# Side-chain replacements in an antibody against FrlR

The target, from the Streptomyces DNA-binding transcriptional regulator FrlR: MSDDDSFEVLYEYVRIADLVAADIASGRLPLGARLPGEQELADLHGVSVSTSRRVRRELVRRGLVRALPAKGTFVIRTSPVDPGHDEAPPPSP

The starting antibody Fv: VH: EVQLVQSGAEVKKPGSSVKVSCKASGYSINLIAIHWVRQAPGQGLEWIGEIVPVIDDAKYNQKFKDRATLTVDKSTSTAYMELSSLRSEDTAVYYCARIDVGSNSKAFDVWGQGTLVTVSS VL: DIQMTQSPSSVSASVGDRVTITCKASQSIGIALAWYQQKPGKSPKLLIYKASNLQSGVPSRFSDSGSGTDFTLTISSLQPEDFATYFCQQYYSNTPTFGGGTKVEIK

Co-folded model of the target and the binder:
């Protein structure tokens, strides 16, 4: 692996969001499915609850899921919306 | 072929309600988000709201949230837009349009033919 | 809401002319922009999405440049079927908004 790859730093919540997005794209997590709750997601990935909230927020930002108050967060798209390059980078963990 | 087919033109009195239908064919309605957009005569386009059939959830332009109701009947693959307390300024062509849940944009790639609603005083 | 300002409101042109239409967003929308063509009595037709991607079946004489706030639709050589009204639309926010339209008319 070249040194160029060592400059790519992935935030923990981005890595987990990418894993969930792959599950959505493959159909392992189908349209209309409910995501695990914040605590369950945190437990599954060995991260804090605040990291799992950032994961959910990131998936909402990508347009893949929608949070319904008191009901949960549900899959609504199979591909993320591409807003382009104008989005600010996420803050450091 | 993917199509959205809307109900026919309507003439309404002020204060009444209208319900426009939009039937999806050629694909599963659960694979799209249905949007409603209107166009007053000689005017531009105005977004009313969206419905995501797979979770049966609607969101509205704040301007319309007290008067518009978006629903879907998945068994007939038909979305509905109801607009209440009609006024003359509600005279417009009402369109349904779709976004494919698998696309990477939120552009409207398929549009219904439009439904003229005339509110005569 | 994000305001979309489109200019000019109309243009008179001849077949073969190059036509440019501008669209300006009140805040950055990245590449979350679409262009639609609408002929009288017809529904809008998607031409371009993601600011530069040509929808399938749309002739290559249609193109867009820009990102952020300033976008330009170009018709490189106007054809008889291109006389229509053109709208831009942002889909960056949860409330999509449209430009006021540009009518392209026969000179």
């Amino acid at each position: 692996m070249s040194d160029d790859d060592s400059f790519e730093v992935l935030y923990e919540y981005v890595r987990i969001a990418d894993l969930v997005a792959a599950d959505i794209a493959s159909g392992r997590l189908p349209l209309g499915a409910r995501l695990p709750g914040e605590q369950e997601l945190a437990d599954l990935h060995g991260v804090s609850v605040s990291t799992s909230r950032r994961v959910r927020r990131e998936l909402v930002r990508r347009g893949l899921v929608r949070a319904l108050p008191a009901k949960g967060t549900f899959v609504i798209r199979t591909s993320p919306v591409d807003p382009g390059h104008d989005e600010a980078p996420p803050p450091s963990p | 072929e993917v199509q959205l087919v809307q109900s026919g033109a309507e003439v309404k009195k002020p204060g009444s309600s209208v319900k426009v239908s939009c039937k999806a064919s050629g694909y599963s309605i659960n694979l799209i988000a249905i949007h409603w957009v209107r166009q007053a005569p000689g005017q531009g386009l105005e977004w009313i709201g969206e419905i995501v059939p797979v979770i049966d959830d609607a969101k509205y332009n704040q301007k319309f949230k007290d008067r518009a109701t978006l629903t879907v009947d998945k068994s007939t693959s038909t979305a509905y837009m109801e607009l209440s307390s009609l006024r003359s300024e509600d005279t417009a062509v009402y369109y349904c349009a779709r976004i494919d849940v698998g696309s990477n944009s939120k552009a409207f790639d398929v549009w219904g033919q439009g439904t003229l609603v005339t509110v005569s005083s | 809401d994000i305001q979309m300002t489109q200019s000019p409101s109309s243009v008179s042109a001849s077949v073969g002319d190059r036509v440019t239409i501008t669209c300006k967003a009140s805040q950055s929308i990245g590449i979350a922009l679409a262009w639609y063509q609408q002929k009288p009595g017809k529904s809008p037709k998607l031409l371009i999405y993601k600011a530069s991607n040509l929808q399938s079946g749309v002739p290559s004489r249609f193109s867009d440049s820009g990102s952020g706030t300033d976008f330009t639709l170009t018709i490189s050589s106007l054809q008889p079927e291109d006389f229509a009204t053109y709208f831009c639309q942002q889909y960056y926010s949860n409330t999509p908004t449209f430009g006021g339209g540009t009518k392209v008319e026969i000179k």

The target site combines strand residues, including Arg66, Leu68 and Phe74, with loops at Leu31 and from Ile76 to Gly84. Heavy CDR-H2 covers the strands, heavy CDR-H3 follows target Arg77 through Asp82, and the light chain meets the target from Val81 onward. Numbering is sequential along each chain.

All structures and outcomes here are computed predictions, and none comes from an experiment. Each trial starts from the best design so far and is compared with it, and only improvements are carried forward.

## Heavy Asn104Asp

What does heavy Asn104Asp do in CDR-H3?

Predicted binding is stronger, and the replacement is kept. Aspartate preserves asparagine's backbone hydrogen bond with target Asp82 and also rests against that residue. This brings like charges together, so the closer fit may outweigh some repulsion.

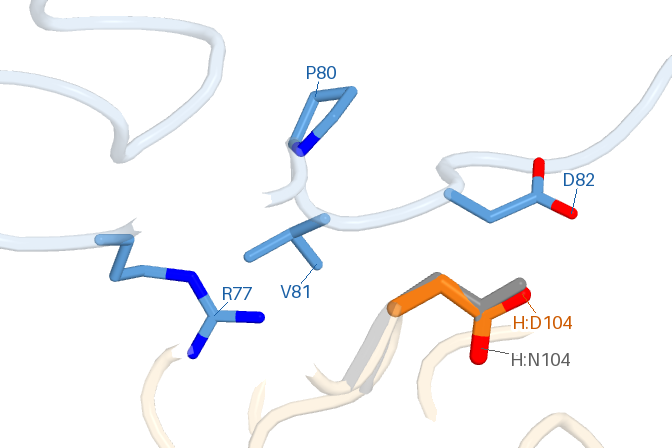
Heavy Asn104Asp, with the old side chain gray, the new one orange, and target Arg77, Pro80, Val81 and Asp82 blue. These views use one predicted model apiece and draw its polar contacts as dashes; the text counts only contacts that most of the models share.

## Heavy Ile99Lys/Val101Glu

How does CDR-H3 respond to the charges of heavy Ile99Lys/Val101Glu?

The predicted loss is large. Beforehand, heavy Ile99 grazes target Arg77, while heavy Val101 lies against target Leu31 and Arg77 and bonds to the backbone of Thr78 and Ser79. The variant cannot be placed reliably, so its contacts are unknown. Burying charge may be costly, but neither replacement is isolated.

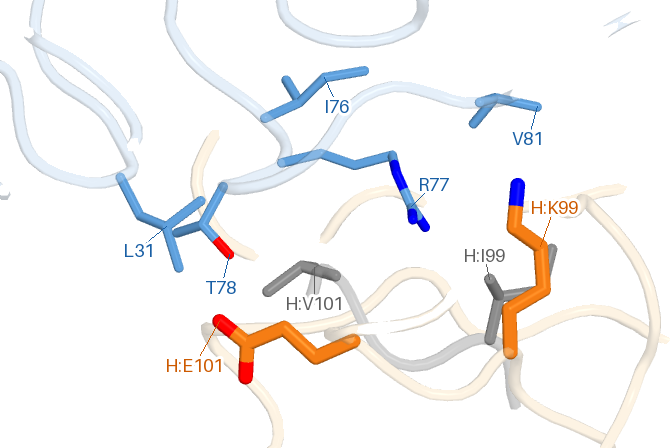
Heavy Ile99Lys/Val101Glu with target Leu31, Ile76, Arg77, Thr78 and Val81.

## Light Gly30Tyr/Lys50His

What follows from light Gly30Tyr/Lys50His, in CDR-L1 and CDR-L2?

Predicted binding is much weaker. Light Tyr30 gains a hydrogen bond to the backbone of target Gly84, but light His50 gives up lysine's salt bridge and packing with target Asp82. Heavy Asp104 also loses its backbone bond there. A loosened hold on target Asp82 is a plausible cause, though the tyrosine may contribute.

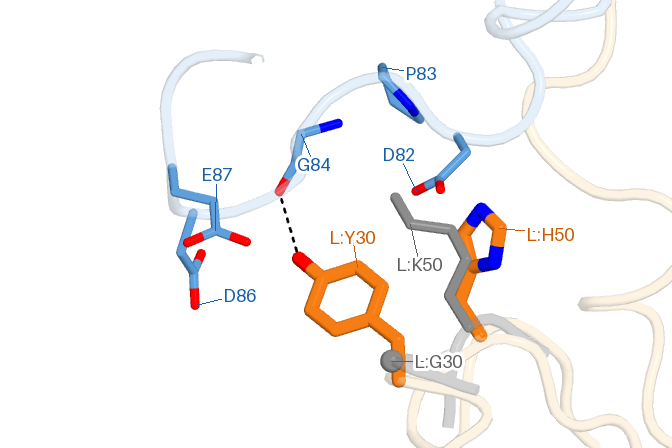
Light Gly30Tyr/Lys50His with target Asp82, Pro83, Gly84 and Asp86.

## Heavy Val101Asp/Gly102Arg

How do the adjacent CDR-H3 replacements heavy Val101Asp/Gly102Arg fare?

The pair underperforms in silico. Heavy Asp101 makes a backbone hydrogen bond with target Arg77 but lacks valine's packing and its bonds to target Thr78 and Ser79. Heavy Arg102 only brushes target Ser79, to which glycine bonds. Lost nonpolar contact may matter, although the two effects cannot be separated here.

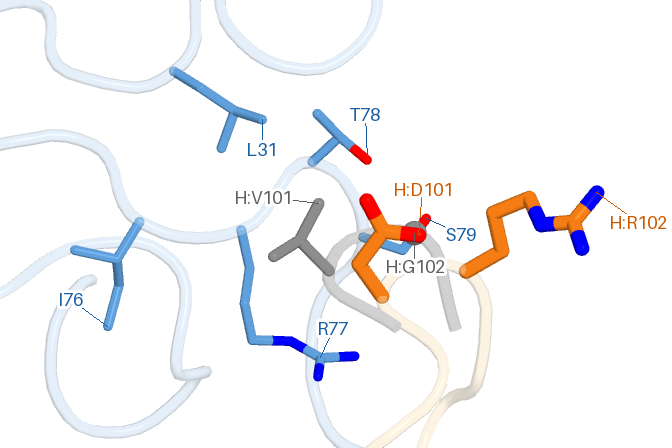
Heavy Val101Asp/Gly102Arg with target Leu31, Arg77, Thr78 and Ser79.

## Heavy Gly102Asp

What happens with heavy Gly102Asp alone?

It brings a large predicted loss. A hydrogen bond to target Thr78 replaces glycine's backbone bond to target Ser79. Elsewhere, heavy Val101 loses its bond with target Ser79, heavy Asp104 its packing with target Asp82, and light Ile31 its packing with target Pro83. Aspartate seems to shift how this whole target loop sits.

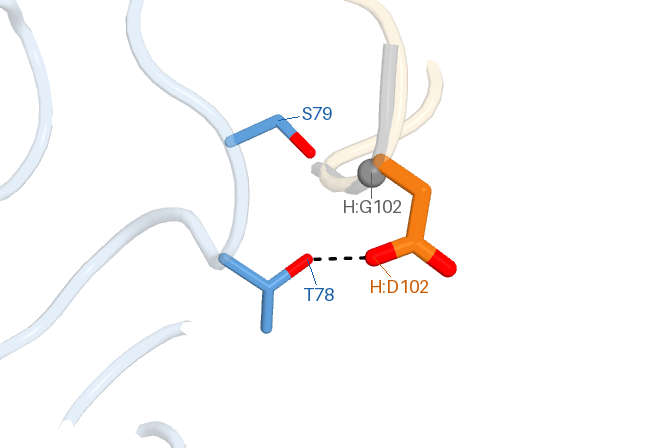
Heavy Gly102Asp with target Thr78 and Ser79.

## Heavy Val54Met

What does a longer side chain, heavy Val54Met, do in CDR-H2?

The variant underperforms by a wide margin in silico. Valine fits against target Leu31 and Gly32, whereas methionine keeps only Gly32. Heavy Leu31 takes up contact with target Leu31, but heavy Val101 loses it, and heavy Val52 and Ile55 come away from target Ile76. The extra length probably disturbs the surrounding hydrophobic patch.

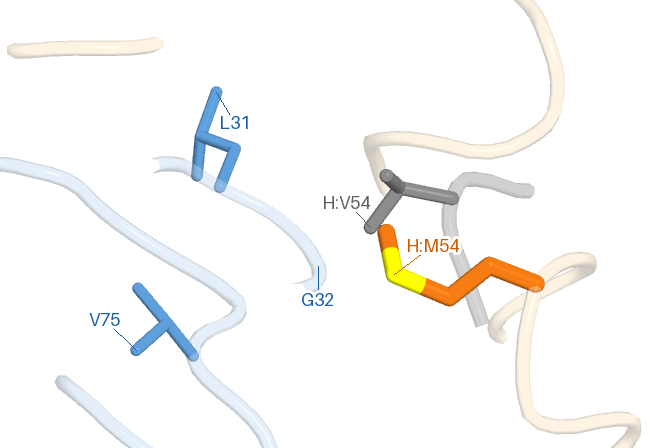
Heavy Val54Met with target Leu31, Gly32 and Val75.

## Heavy Gly102Arg/light Ile29Val

How does heavy Gly102Arg/light Ile29Val, spanning CDR-H3 and CDR-L1, compare?

It outperforms the best design so far in silico, and both replacements are kept. Heavy Arg102 retains the backbone hydrogen bond to target Ser79, and light position 29 has no lasting target contact before or after. Heavy Val101 actually loses some hydrogen bonding, so the contacts do not explain the gain.

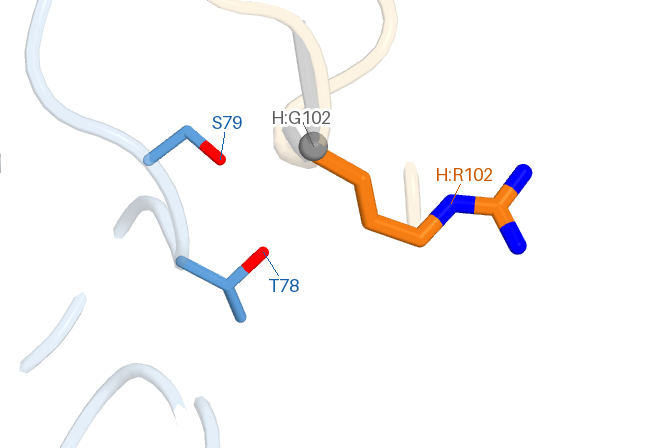
Heavy Gly102Arg with target Thr78 and Ser79.

## Heavy Val52Ile/light Tyr92Phe

What comes of heavy Val52Ile/light Tyr92Phe, in CDR-H2 and CDR-L3?

Predicted binding is about the same, so neither is adopted. Heavy Ile52 keeps valine's contact with target Ile76 and also reaches Arg66. Light Phe92 settles against target Pro83, which tyrosine only skims. The added packing brings no evident net benefit.

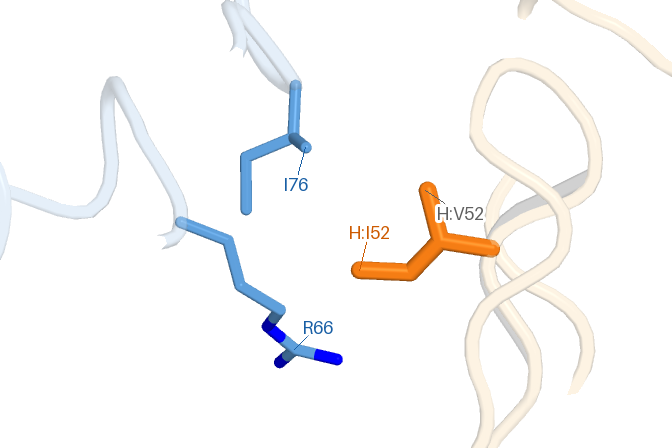
Heavy Val52Ile with target Arg66 and Ile76.

## Light Val29Ile

Does restoring isoleucine through light Val29Ile matter?

The prediction hardly moves, and valine stays. Isoleucine makes only glancing contact with target Pro83, while valine has no consistent partner. This points to heavy Arg102 as the source of the gain from heavy Gly102Arg/light Ile29Val.

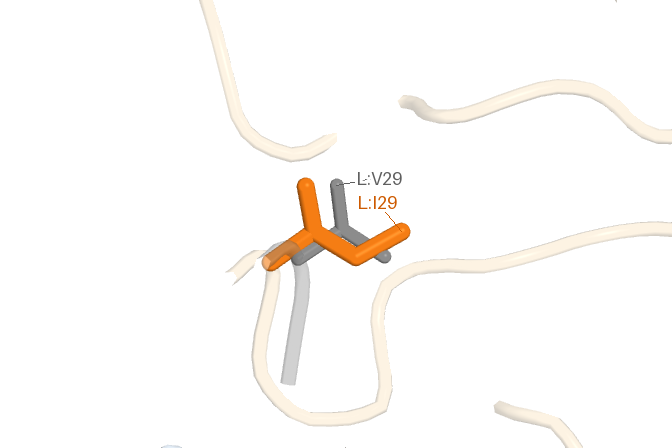
Light Val29Ile, with no target residue close enough to draw.

## Heavy Val54Ile/Ser103Gly

What is the effect of heavy Val54Ile/Ser103Gly, in CDR-H2 and CDR-H3?

Predicted binding is weaker. Heavy Ile54 holds target Leu31 but loses Gly32, while heavy Gly103 preserves serine's backbone hydrogen bond to target Arg77. Either a poorer fit of the larger side chain or glycine's added flexibility could be responsible.

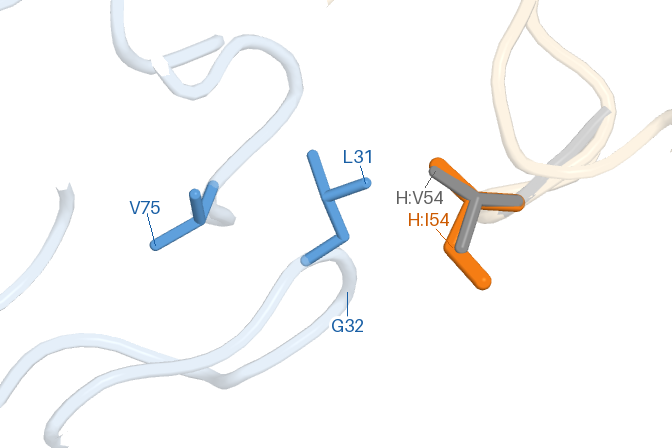
Heavy Val54Ile with target Leu31, Gly32 and Val75.

## Heavy Glu50Trp/Arg102Gln

What if heavy Glu50Trp/Arg102Gln removes charges from CDR-H2 and CDR-H3?

A large predicted loss follows. In the best design so far, heavy Glu50 forms a salt bridge with target Arg66, and heavy Arg102 bonds to target Ser79. No dependable arrangement emerges for the variant. Tryptophan is bulky and cannot supply that salt bridge, a likely cost, though glutamine may share the blame.

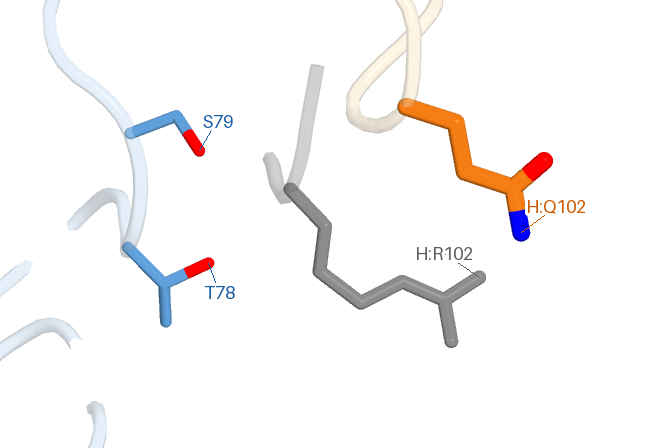
Heavy Arg102Gln, laid onto the earlier design's pose, with target Thr78 and Ser79.

## Heavy Asp57Tyr/Arg102Asp

How do the same loops respond to heavy Asp57Tyr/Arg102Asp?

Predicted binding is far weaker. Heavy Asp57 ordinarily pairs with the charge of target Arg66 and leans on target Leu68, but the variant's position is too uncertain to assign contacts. Tyrosine cannot form the salt bridge, and aspartate at heavy position 102 is already unfavorable alone, so both may contribute.

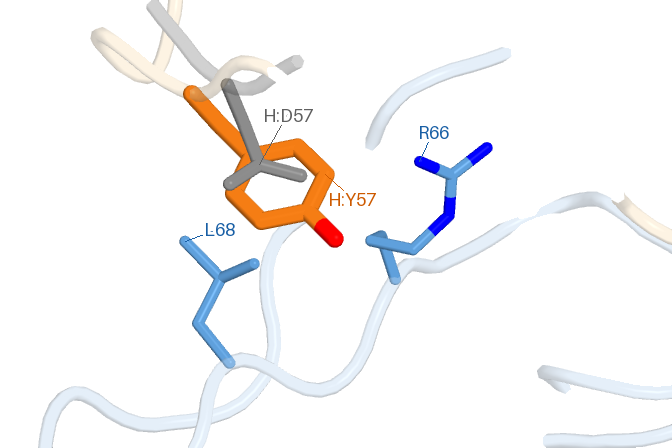
Heavy Asp57Tyr with target Arg66 and Leu68.

## Heavy Asp57Ala/light Gly30Tyr

Where does heavy Asp57Ala/light Gly30Tyr leave the design?

It underperforms in silico. Heavy Ala57 still meets target Leu68, but the salt bridge to target Arg66 is gone. Light Tyr30, like glycine, only grazes target Pro83. The missing charge pair is the clearest explanation, although tyrosine is not tested alone.

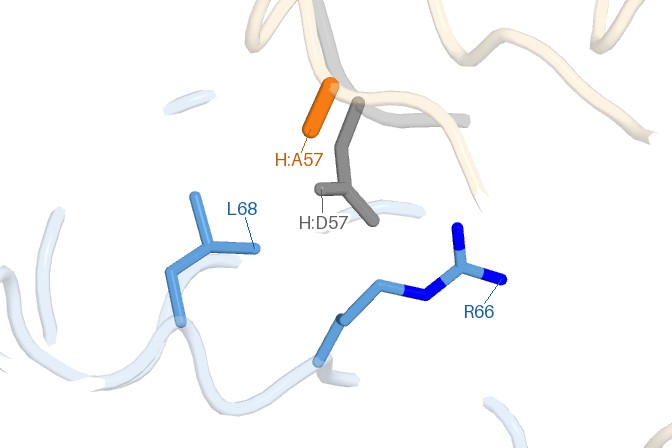
Heavy Asp57Ala with target Arg66 and Leu68.

## Heavy Ser105Arg/light Ile31Leu

What results from heavy Ser105Arg/light Ile31Leu, in CDR-H3 and CDR-L1?

The result is a predicted loss. Heavy Arg105 keeps the backbone hydrogen bond to target Arg77. Light Leu31, however, loses isoleucine's backbone bond with target Pro83 and its packing against Pro83 and Gly84. Bonds from heavy Arg102 to target Ser79 and heavy Asp104 to target Asp82 also disappear. Isoleucine's branching may help seat the target loop, or the new arginine may displace it.

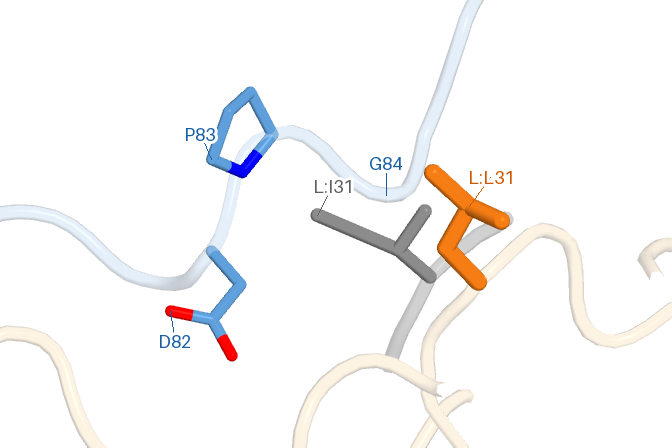
Light Ile31Leu with target Asp82, Pro83 and Gly84.

## Heavy Ala33Ile/light Asn94Asp

How does heavy Ala33Ile/light Asn94Asp, in CDR-H1 and CDR-L3, fare?

It gives a predicted gain, and both replacements are kept. Heavy Ile33 just reaches target Ile76 and Arg77, where alanine makes no stable contact. Light position 94 has no regular target partner either way. Isoleucine may fill space at the interface, but such faint contacts do not establish which replacement helps.

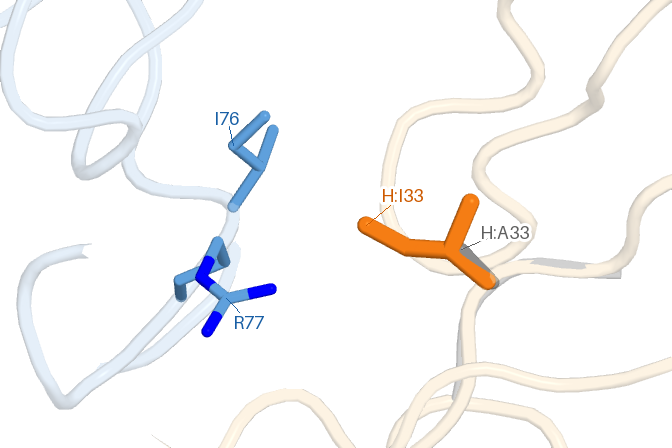
Heavy Ala33Ile with target Ile76 and Arg77.

## Heavy Val52Ile/Val101Thr

What changes with heavy Val52Ile/Val101Thr?

Predicted binding is essentially level, and both valines stay. Heavy Ile52 again adds contact with target Arg66. Heavy Thr101 preserves the packing against target Leu31 and Arg77 and the backbone bond with Thr78, adding further hydrogen bonding there. Threonine's valine-like shape probably explains why it is tolerated.

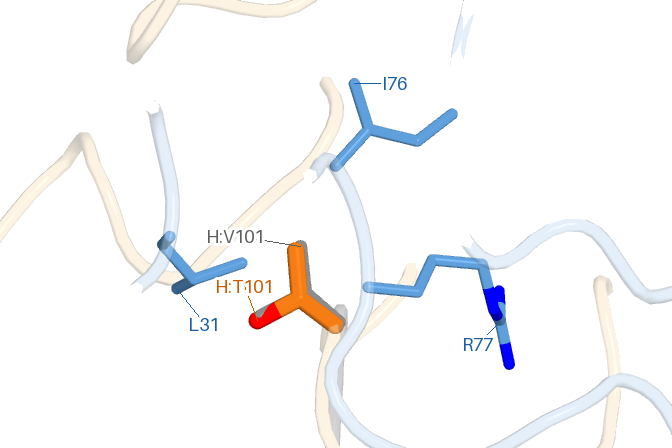
Heavy Val101Thr with target Leu31, Ile76 and Arg77.

## Light Val29Ile in a new background

Does light Val29Ile behave differently with heavy Ile33 and light Asp94 present?

Predicted binding is again about unchanged, so valine remains. Neither side chain holds a persistent target contact, consistent with a position that accepts both.

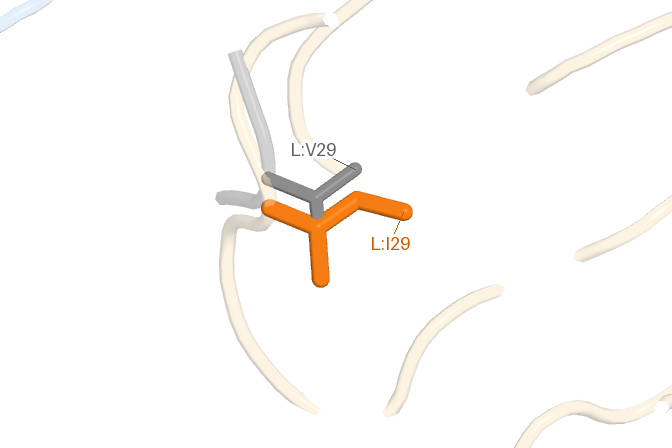
Light Val29Ile, with no target residue near enough to show.

## The resulting design

The best design overall: VH: EVQLVQSGAEVKKPGSSVKVSCKASGYSINLIIIHWVRQAPGQGLEWIGEIVPVIDDAKYNQKFKDRATLTVDKSTSTAYMELSSLRSEDTAVYYCARIDVRSDSKAFDVWGQGTLVTVSS VL: DIQMTQSPSSVSASVGDRVTITCKASQSVGIALAWYQQKPGKSPKLLIYKASNLQSGVPSRFSDSGSGTDFTLTISSLQPEDFATYFCQQYYSDTPTFGGGTKVEIK

It carries heavy Ala33Ile/Gly102Arg/Asn104Asp and light Ile29Val/Asn94Asp. Its predicted binding is much stronger than that of the start, and its interface is modelled with confidence.

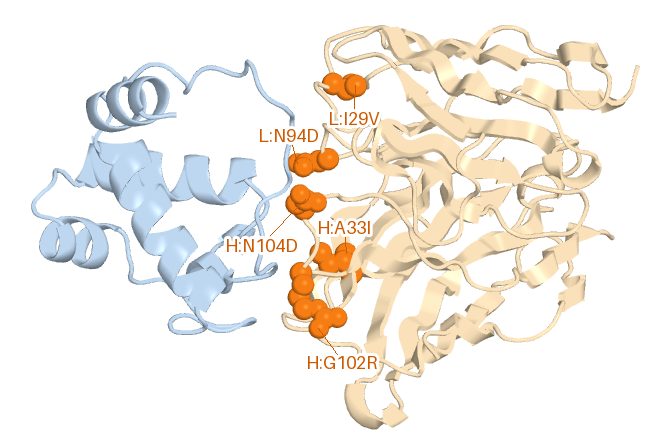
The whole final complex, with the target pale blue, the binder pale orange and side chains that differ from the start as orange spheres.

## What this target wants from a binder

Around target Arg66, the predictions favor acidic side chains at heavy positions 50 and 57. Beside them, heavy Val52, Val54 and Ile55 provide a nonpolar surface for target Leu31, Leu68, Phe74 and Ile76, with compact valine preferred at heavy position 54.

Along target Arg77 to Gly84, they favor preserving backbone hydrogen bonds, with a small branched residue at heavy position 101, arginine at 102 and aspartate at 104. Light Lys50 supplies a positive partner for target Asp82, light Ile31 fits against target Pro83 and Gly84, and heavy Lys106 and light Tyr91, both unvaried, contact target Val81. Heavy Ile33 and light Asp94 are favored as a pair.

The predictions argue most directly against methionine at heavy position 54 and aspartate at heavy position 102. Paired replacements also caution against acids at heavy position 101 and against removing the salt bridges to target Arg66 or Asp82.